# Mutating a nanobody against a Pseudovibrio Hpt domain

The target is an Hpt domain-containing protein from Pseudovibrio, possibly one domain of it: MTVQKMDWSHLDRVTFGDASLQKQVLTMFCDQARDFIEQLRVVNASDEAVTILHTLKGSSRGIGANDLADFVEEEEMRCLAGEMIRLDDLFAEIRVVCEIIEGKAAS

The starting binder is a nanobody (VHH): EVQLVESGGGLVQPGGSLRLSCAASGFTVNDFGMSWVRQAPGKGLEWVSYIFPHLDVANYADSVKGRFTISRDNSKNTLYLQMNSLRAEDTASYYCAREGESESEFAVWGQGTLVTVSS

In silico complex, binder last:
Amino acid sequence: MTVQKMDWSHLDRVTFGDASLQKQVLTMFCDQARDFIEQLRVVNASDEAVTILHTLKGSSRGIGANDLADFVEEEEMRCLAGEMIRLDDLFAEIRVVCEIIEGKAAS
Amino acid sequence: EVQLVESGGGLVQPGGSLRLSCAASGFTVNDFGMSWVRQAPGKGLEWVSYIFPHLDVANYADSVKGRFTISRDNSKNTLYLQMNSLRAEDTASYYCAREGESESEFAVWGQGTLVTVSS
Repeated sequence: MTVQKMDWSHLDRVTFGDASLQKQVLTMFCDQARDFIEQLRVVNASDEAVTILHTLKGSSRGIGANDLADFVEEEEMRCLAGEMIRLDDLFAEIRVVCEIIEGKAAS
Repeated sequence: EVQLVESGGGLVQPGGSLRLSCAASGFTVNDFGMSWVRQAPGKGLEWVSYIFPHLDVANYADSVKGRFTISRDNSKNTLYLQMNSLRAEDTASYYCAREGESESEFAVWGQGTLVTVSS
């Protein structure tokens, strides 16, 4: 497990240490990310894809998933430049973060 | 340039309500974590509320839970704090603040708006 995938001290700070709120926001994030994965399979290199990536970038940083947010920002920039999104790599990055989140929440 | 301008403060009786506004320019308010922070006369800063970027989740200090509501209006690029059931201890200067990059607490602050709760 890599410490760089989640900045837990950030999440603790913005939730004032409320574990129930942390679980709520992390669950909402993973649900959002999975929904975005499905949408991105249908829309690629489009204005819709840019909007999805922009939203995912912001929500990723909001929960402390900074490496994911940086990857998503790169894909957003590629998509704005008319390049194809590297969907397999993006899905892998999302899966890693959500597995860490769900593993911690299950304990 | 990035700016935050608070408004809506004033004098109010205990039990009353006020809505504070924070007009943002130079960035999209929904793209950043946003906070309300207050400073009572002669006291330190107290975090009041936080709202997550792009997620419909907000957090509140115990002292204001159930009385205050943070929200945003994306069409006006504005953050709000609805303050109900005001008490004398809510007297403070209220600041909105934009979350900085991942390594900083807050990068941008407004100038503040004064709320006085007095009989």

Residues are numbered sequentially along each chain, not by an antibody scheme. All structures and binding effects described here are predicted by computation, and none is measured.

The site is mostly helical. It includes the target's Leu11, Val14, Thr15, Leu21, Val25 and Met28, a loop bearing Phe16, and the stretch from His54 to Gly62. The nanobody meets it mainly through CDR2. Each round tests one mutation on the incumbent, the best design so far.

## CDR3 and Val57

Round 1 tries E99H in CDR3, where Glu99 only grazes the target's His10. The variant ranks worse. The histidine brushes the target's Val14 instead, and such faint contacts do not explain the loss.

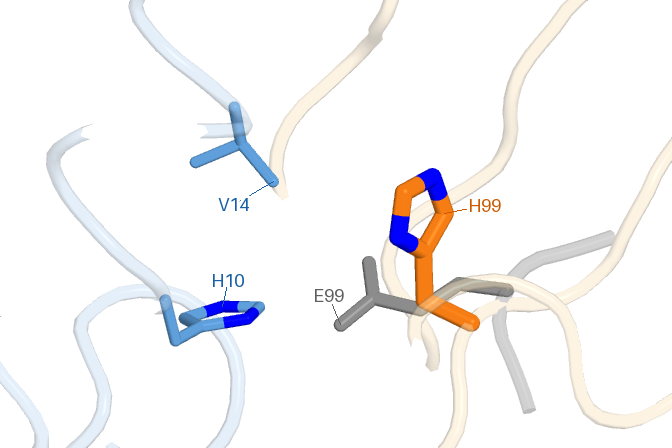
Close-up of E99H, with the old side chain gray, the new one orange, and the target's His10 and Val14 blue. The close-ups each come from a single predicted structure, whose polar contacts are dashed; the text goes by what most predictions agree on, which may be fewer bonds.

Round 2, V57W, changes a CDR2 valine that rests against the target's Leu21, Val25 and Met28. It comes out far behind in the prediction. No reliable binding pose emerges, probably because tryptophan's double ring is too bulky for a hydrophobic patch that valine already fits.

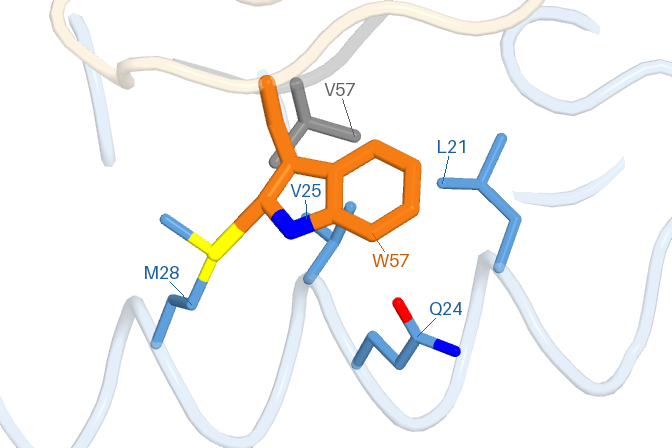
V57W with the target's Leu21, Gln24, Val25 and Met28.

In round 3, E105D shortens a CDR3 glutamate that has no lasting contact with the target. The ranking is about level. Asp105 forms a salt bridge with the target's Arg13, and the binder's Glu99 gains a hydrogen bond to the target's His10. Exposed polar pairs often add little, since water competes for both partners. The starting design remains the incumbent.

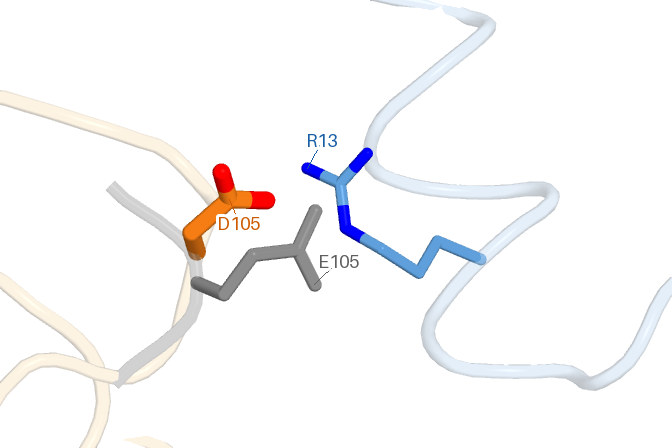
E105D with the target's Arg13.

## CDR2 from position 54 to 59

Round 4 tests H54Y. The binder's His54 lies against the target's Thr55 and Gly58, and its backbone hydrogen-bonds to the target's Gln32. The variant ranks about the same and is not kept. Tyrosine loses that bond but preserves the packing and also reaches the target's own His54, suggesting that either ring can cover this surface.

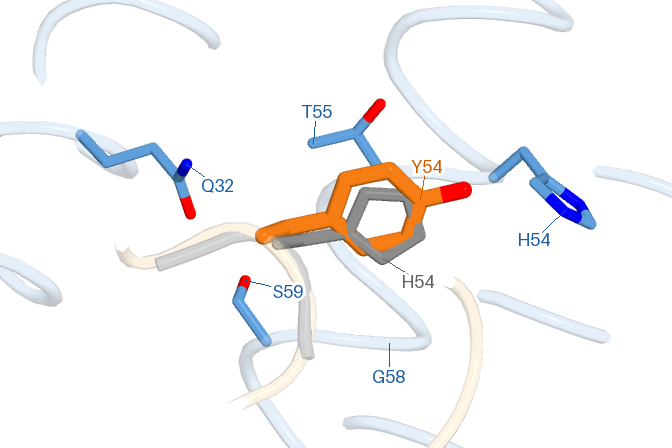
H54Y with the target's Gln32, His54, Thr55, Gly58 and Ser59.

Round 5 brings A58V, at an alanine that just skims the target's Leu21. The prediction hardly moves, so alanine stays. Valine makes the same marginal contact, and its extra carbons apparently find nothing to pack against.

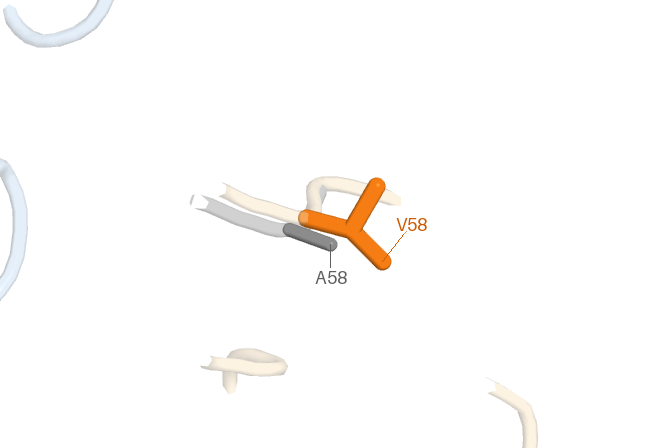
A58V, with no target residue close enough to be drawn.

Round 6 returns to the binder's His54, over the target's Thr55 and Gly58, with H54N. This design ranks worse, and its pose is uncertain. Asparagine can mimic some of histidine's hydrogen bonding but has no ring. Together with the tyrosine result, this suggests that a broad, flat side chain matters here.

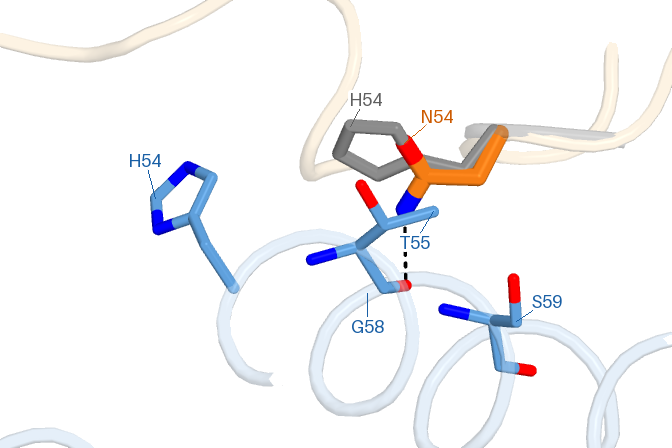
H54N with the target's His54, Thr55, Gly58 and Ser59.

The mutation in round 7 is N59M. The binder's Asn59 hydrogen-bonds to the backbone of the target's Val14 and Thr15, and touches Thr15, Phe16 and Leu21. Methionine comes out far behind in the prediction. The model cannot place this variant with confidence. The longer side chain cannot donate a hydrogen bond, so it may both crowd the target and leave its backbone without a partner.

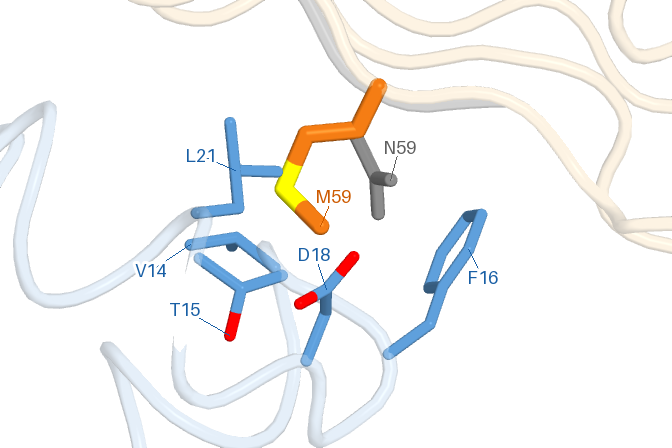
N59M laid onto the earlier design's pose, with the target's Val14, Thr15, Phe16, Asp18 and Leu21.

Round 8 tries N59S at the same asparagine, with its bonds to the target's backbone. The variant ranks far better and becomes the incumbent. Serine keeps the hydrogen bond to Val14 and the packing on Thr15 and Phe16, while giving up the Thr15 bond and the Leu21 contact. The binder's framework Ala61 now also meets Phe16. A smaller polar side chain probably lets the nanobody settle closer to this loop while still satisfying the backbone.

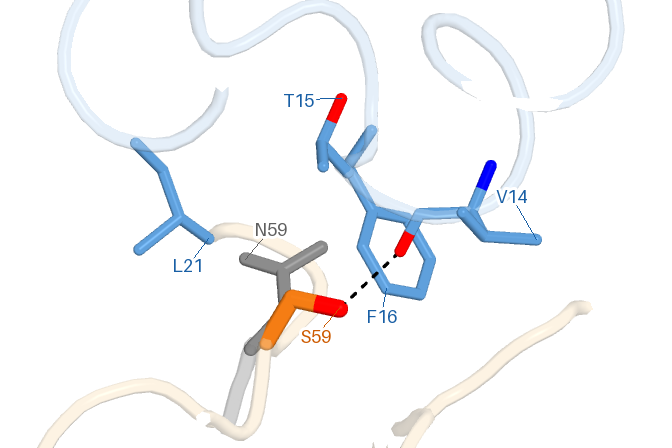
N59S with the target's Val14, Thr15, Phe16 and Leu21.

## CDR3 and Tyr50

Round 9, made on the N59S design, tests S104K at a CDR3 serine with no consistent target contact. The two designs rank about equally, and the incumbent stands. Lysine finds no steady partner either, so its charge probably stays in solvent.

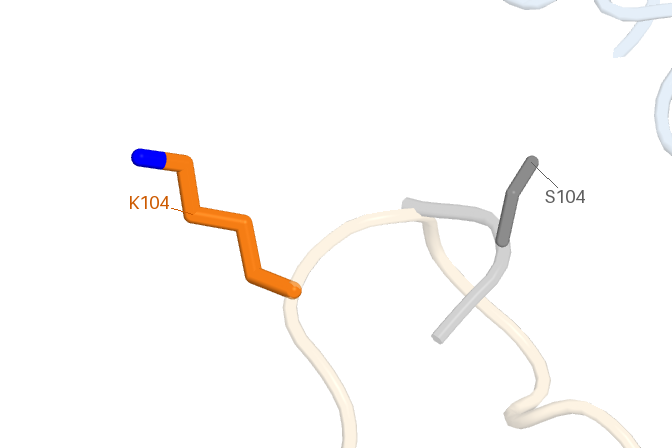
S104K, with the old binder laid onto the new pose and no target residue close enough to be drawn.

In round 10, Y50G removes the CDR2 side chain that leans on the target's Val14. The result ranks far worse, with no dependable pose. Losing the ring likely leaves a gap at the interface, and glycine may also loosen the strand that supports CDR2.

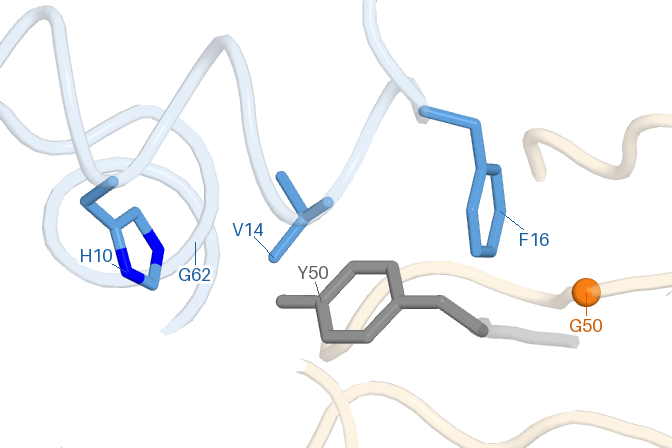
Y50G with the target's His10, Val14, Phe16 and Gly62.

Round 11 introduces E101Y in CDR3, where Glu101 makes a backbone hydrogen bond with the target's Arg61. Tyrosine comes out ahead in the prediction and joins N59S in the incumbent. Packing against Arg61 replaces the hydrogen bond. An aromatic ring can lie along arginine's long side chain and flat, charged tip, which plausibly accounts for the gain.

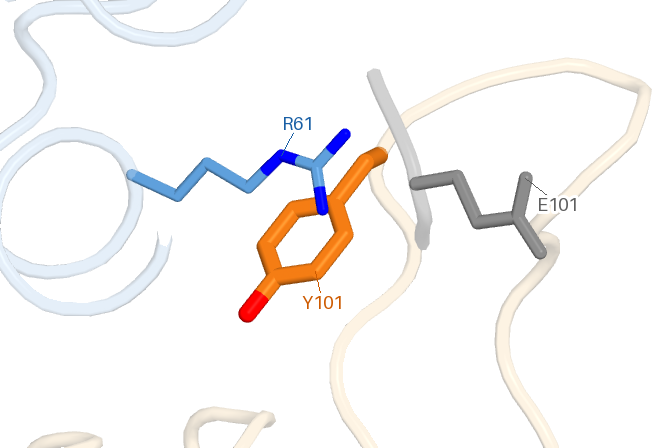
E101Y with the target's Arg61.

Round 12 tests S102R next door, at a serine that does not regularly touch the target. The ranking is essentially unchanged, and the mutation is set aside. Yet Arg102 forms salt bridges with the target's Asp67 and Asp70, packs against its Asn66 and hydrogen-bonds to that residue's backbone. The binder's Tyr101 also gains packing and a backbone hydrogen bond with Asn66. The cost of stripping water from these groups and fixing a flexible arginine may cancel the benefit.

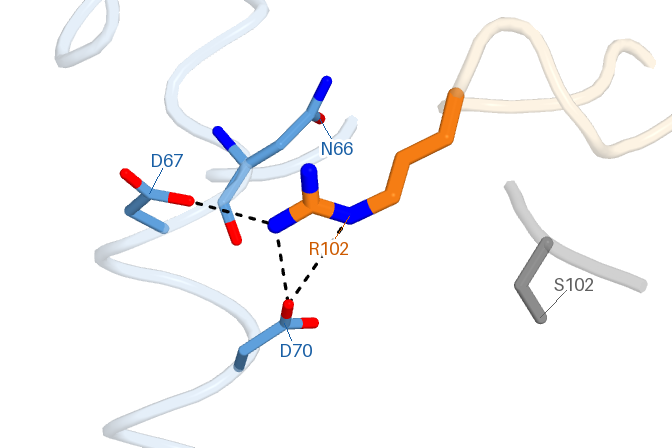
S102R, with the old binder laid onto the new pose, beside the target's Asn66, Asp67 and Asp70.

Round 13 makes A107E, at another CDR3 residue without a stable target contact. It ranks better, so the incumbent now carries N59S+E101Y+A107E. Glu107 has no steady partner on the target either, and the contacts leave the gain unexplained. An effect on loop shape or overall charge is possible.

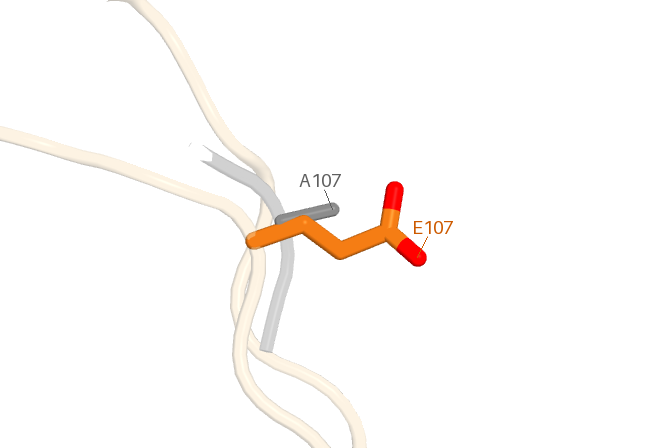
A107E, with no target residue close enough to be drawn.

## Phe52 and Pro53

Round 14 adds a hydroxyl with F52Y. The binder's Phe52 nestles among the target's Leu11, Val14, Thr15, Val25, Gly62 and Ile63. The variant comes out far behind in the prediction. Tyrosine gains a hydrogen bond to the Val14 backbone but packs only against Val14 and Val25. The pocket seems too snug and nonpolar for the hydroxyl, which likely displaces the ring.

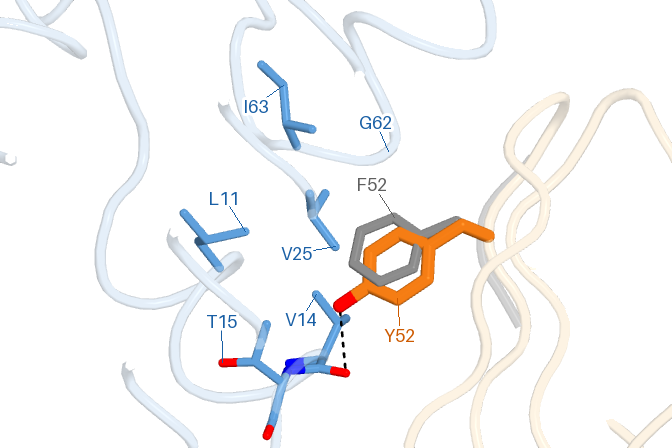
F52Y with the target's Leu11, Val14, Thr15, Val25, Gly62 and Ile63.

Round 15, P53S, replaces the proline that sits on the target's Gly58 and Gly62. Serine ranks worse. It retains only the Gly58 contact, while the binder's Phe52 loses touch with Ile63 and the binder's His54 with Gly58. Proline probably both covers the flat surface left by the glycines and holds its neighbors in position.

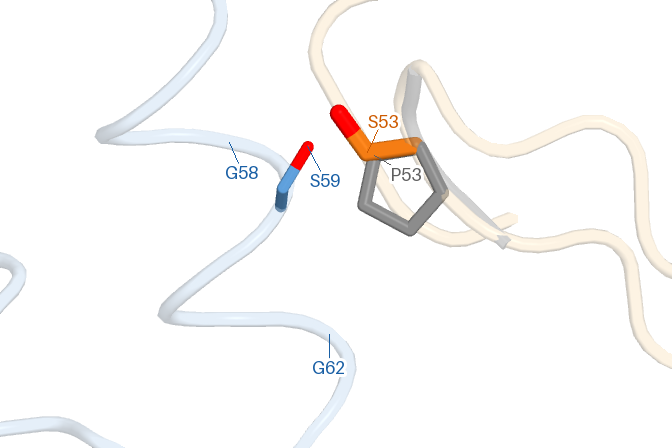
P53S with the target's Gly58, Ser59 and Gly62.

Round 16 tries F52L, again at the phenylalanine in the pocket between the target's Leu11 and Ile63. This variant ranks far worse. Leucine reaches only the target's Gly62. Being hydrophobic is evidently not enough, and both substitutions suggest a pocket matched to phenylalanine's size and shape.

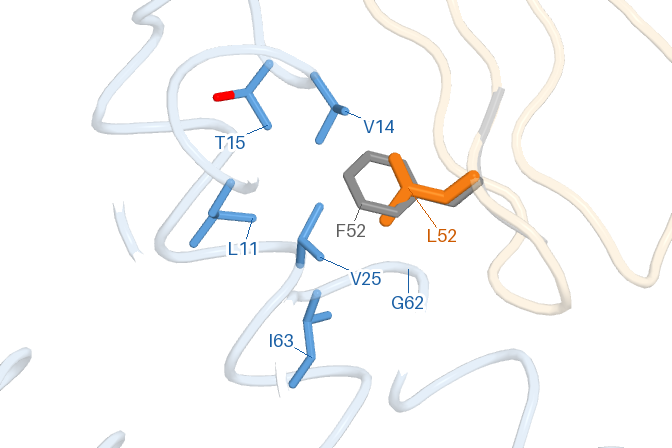
F52L with the target's Leu11, Val14, Thr15, Val25, Gly62 and Ile63.

## The whole interface

The best design overall is N59S+E101Y+A107E, which ranks far better than the start and has a confidently predicted interface.

Its sequence is: EVQLVESGGGLVQPGGSLRLSCAASGFTVNDFGMSWVRQAPGKGLEWVSYIFPHLDVASYADSVKGRFTISRDNSKNTLYLQMNSLRAEDTASYYCAREGYSESEFEVWGQGTLVTVSS

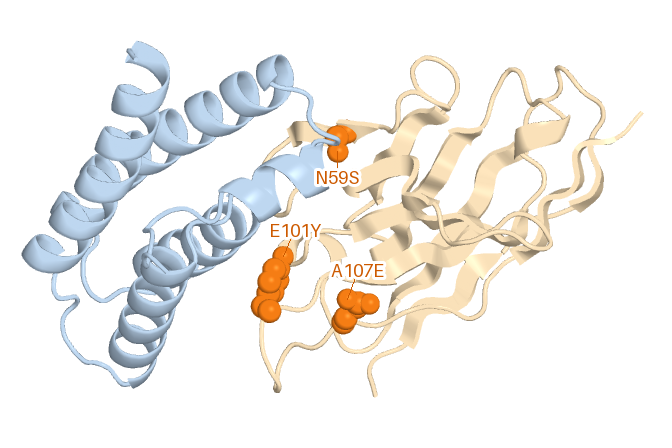
The final complex, with the target pale blue, the binder pale orange, and the side chains that differ from the start as orange spheres.

The predictions favor a closely fitted CDR2. On the binder, that means phenylalanine at 52 for the hydrophobic pocket, proline at 53 over the target's glycines, and a ring such as histidine or tyrosine at 54. They also favor keeping Tyr50 against the target's Val14 and the compact Val57 against its Leu21, Val25 and Met28. Position 59 does best with serine, small and able to bond to the target's backbone, while the binder's Trp47 and Ala61 pack against the target's Phe16.

In CDR3, the predictions prefer tyrosine at 101 against the target's Arg61, and glutamate at 99, which hydrogen-bonds to the target's His10 in the final model. They also prefer glutamate at 107, for unclear reasons. The binder's Lys65 and Glu105 form modelled salt bridges with the target's Asp18 and Arg61, respectively, although Glu105 also lies near the like charge of the target's Glu73.

The changes to avoid, by these predictions, are large side chains at 57 or 59, loss of the rings at 50, 53 or 54, and either a hydroxyl or a smaller side chain at 52. New salt bridges at the rim bring no clear predicted gain, so the fit of the core deserves attention first.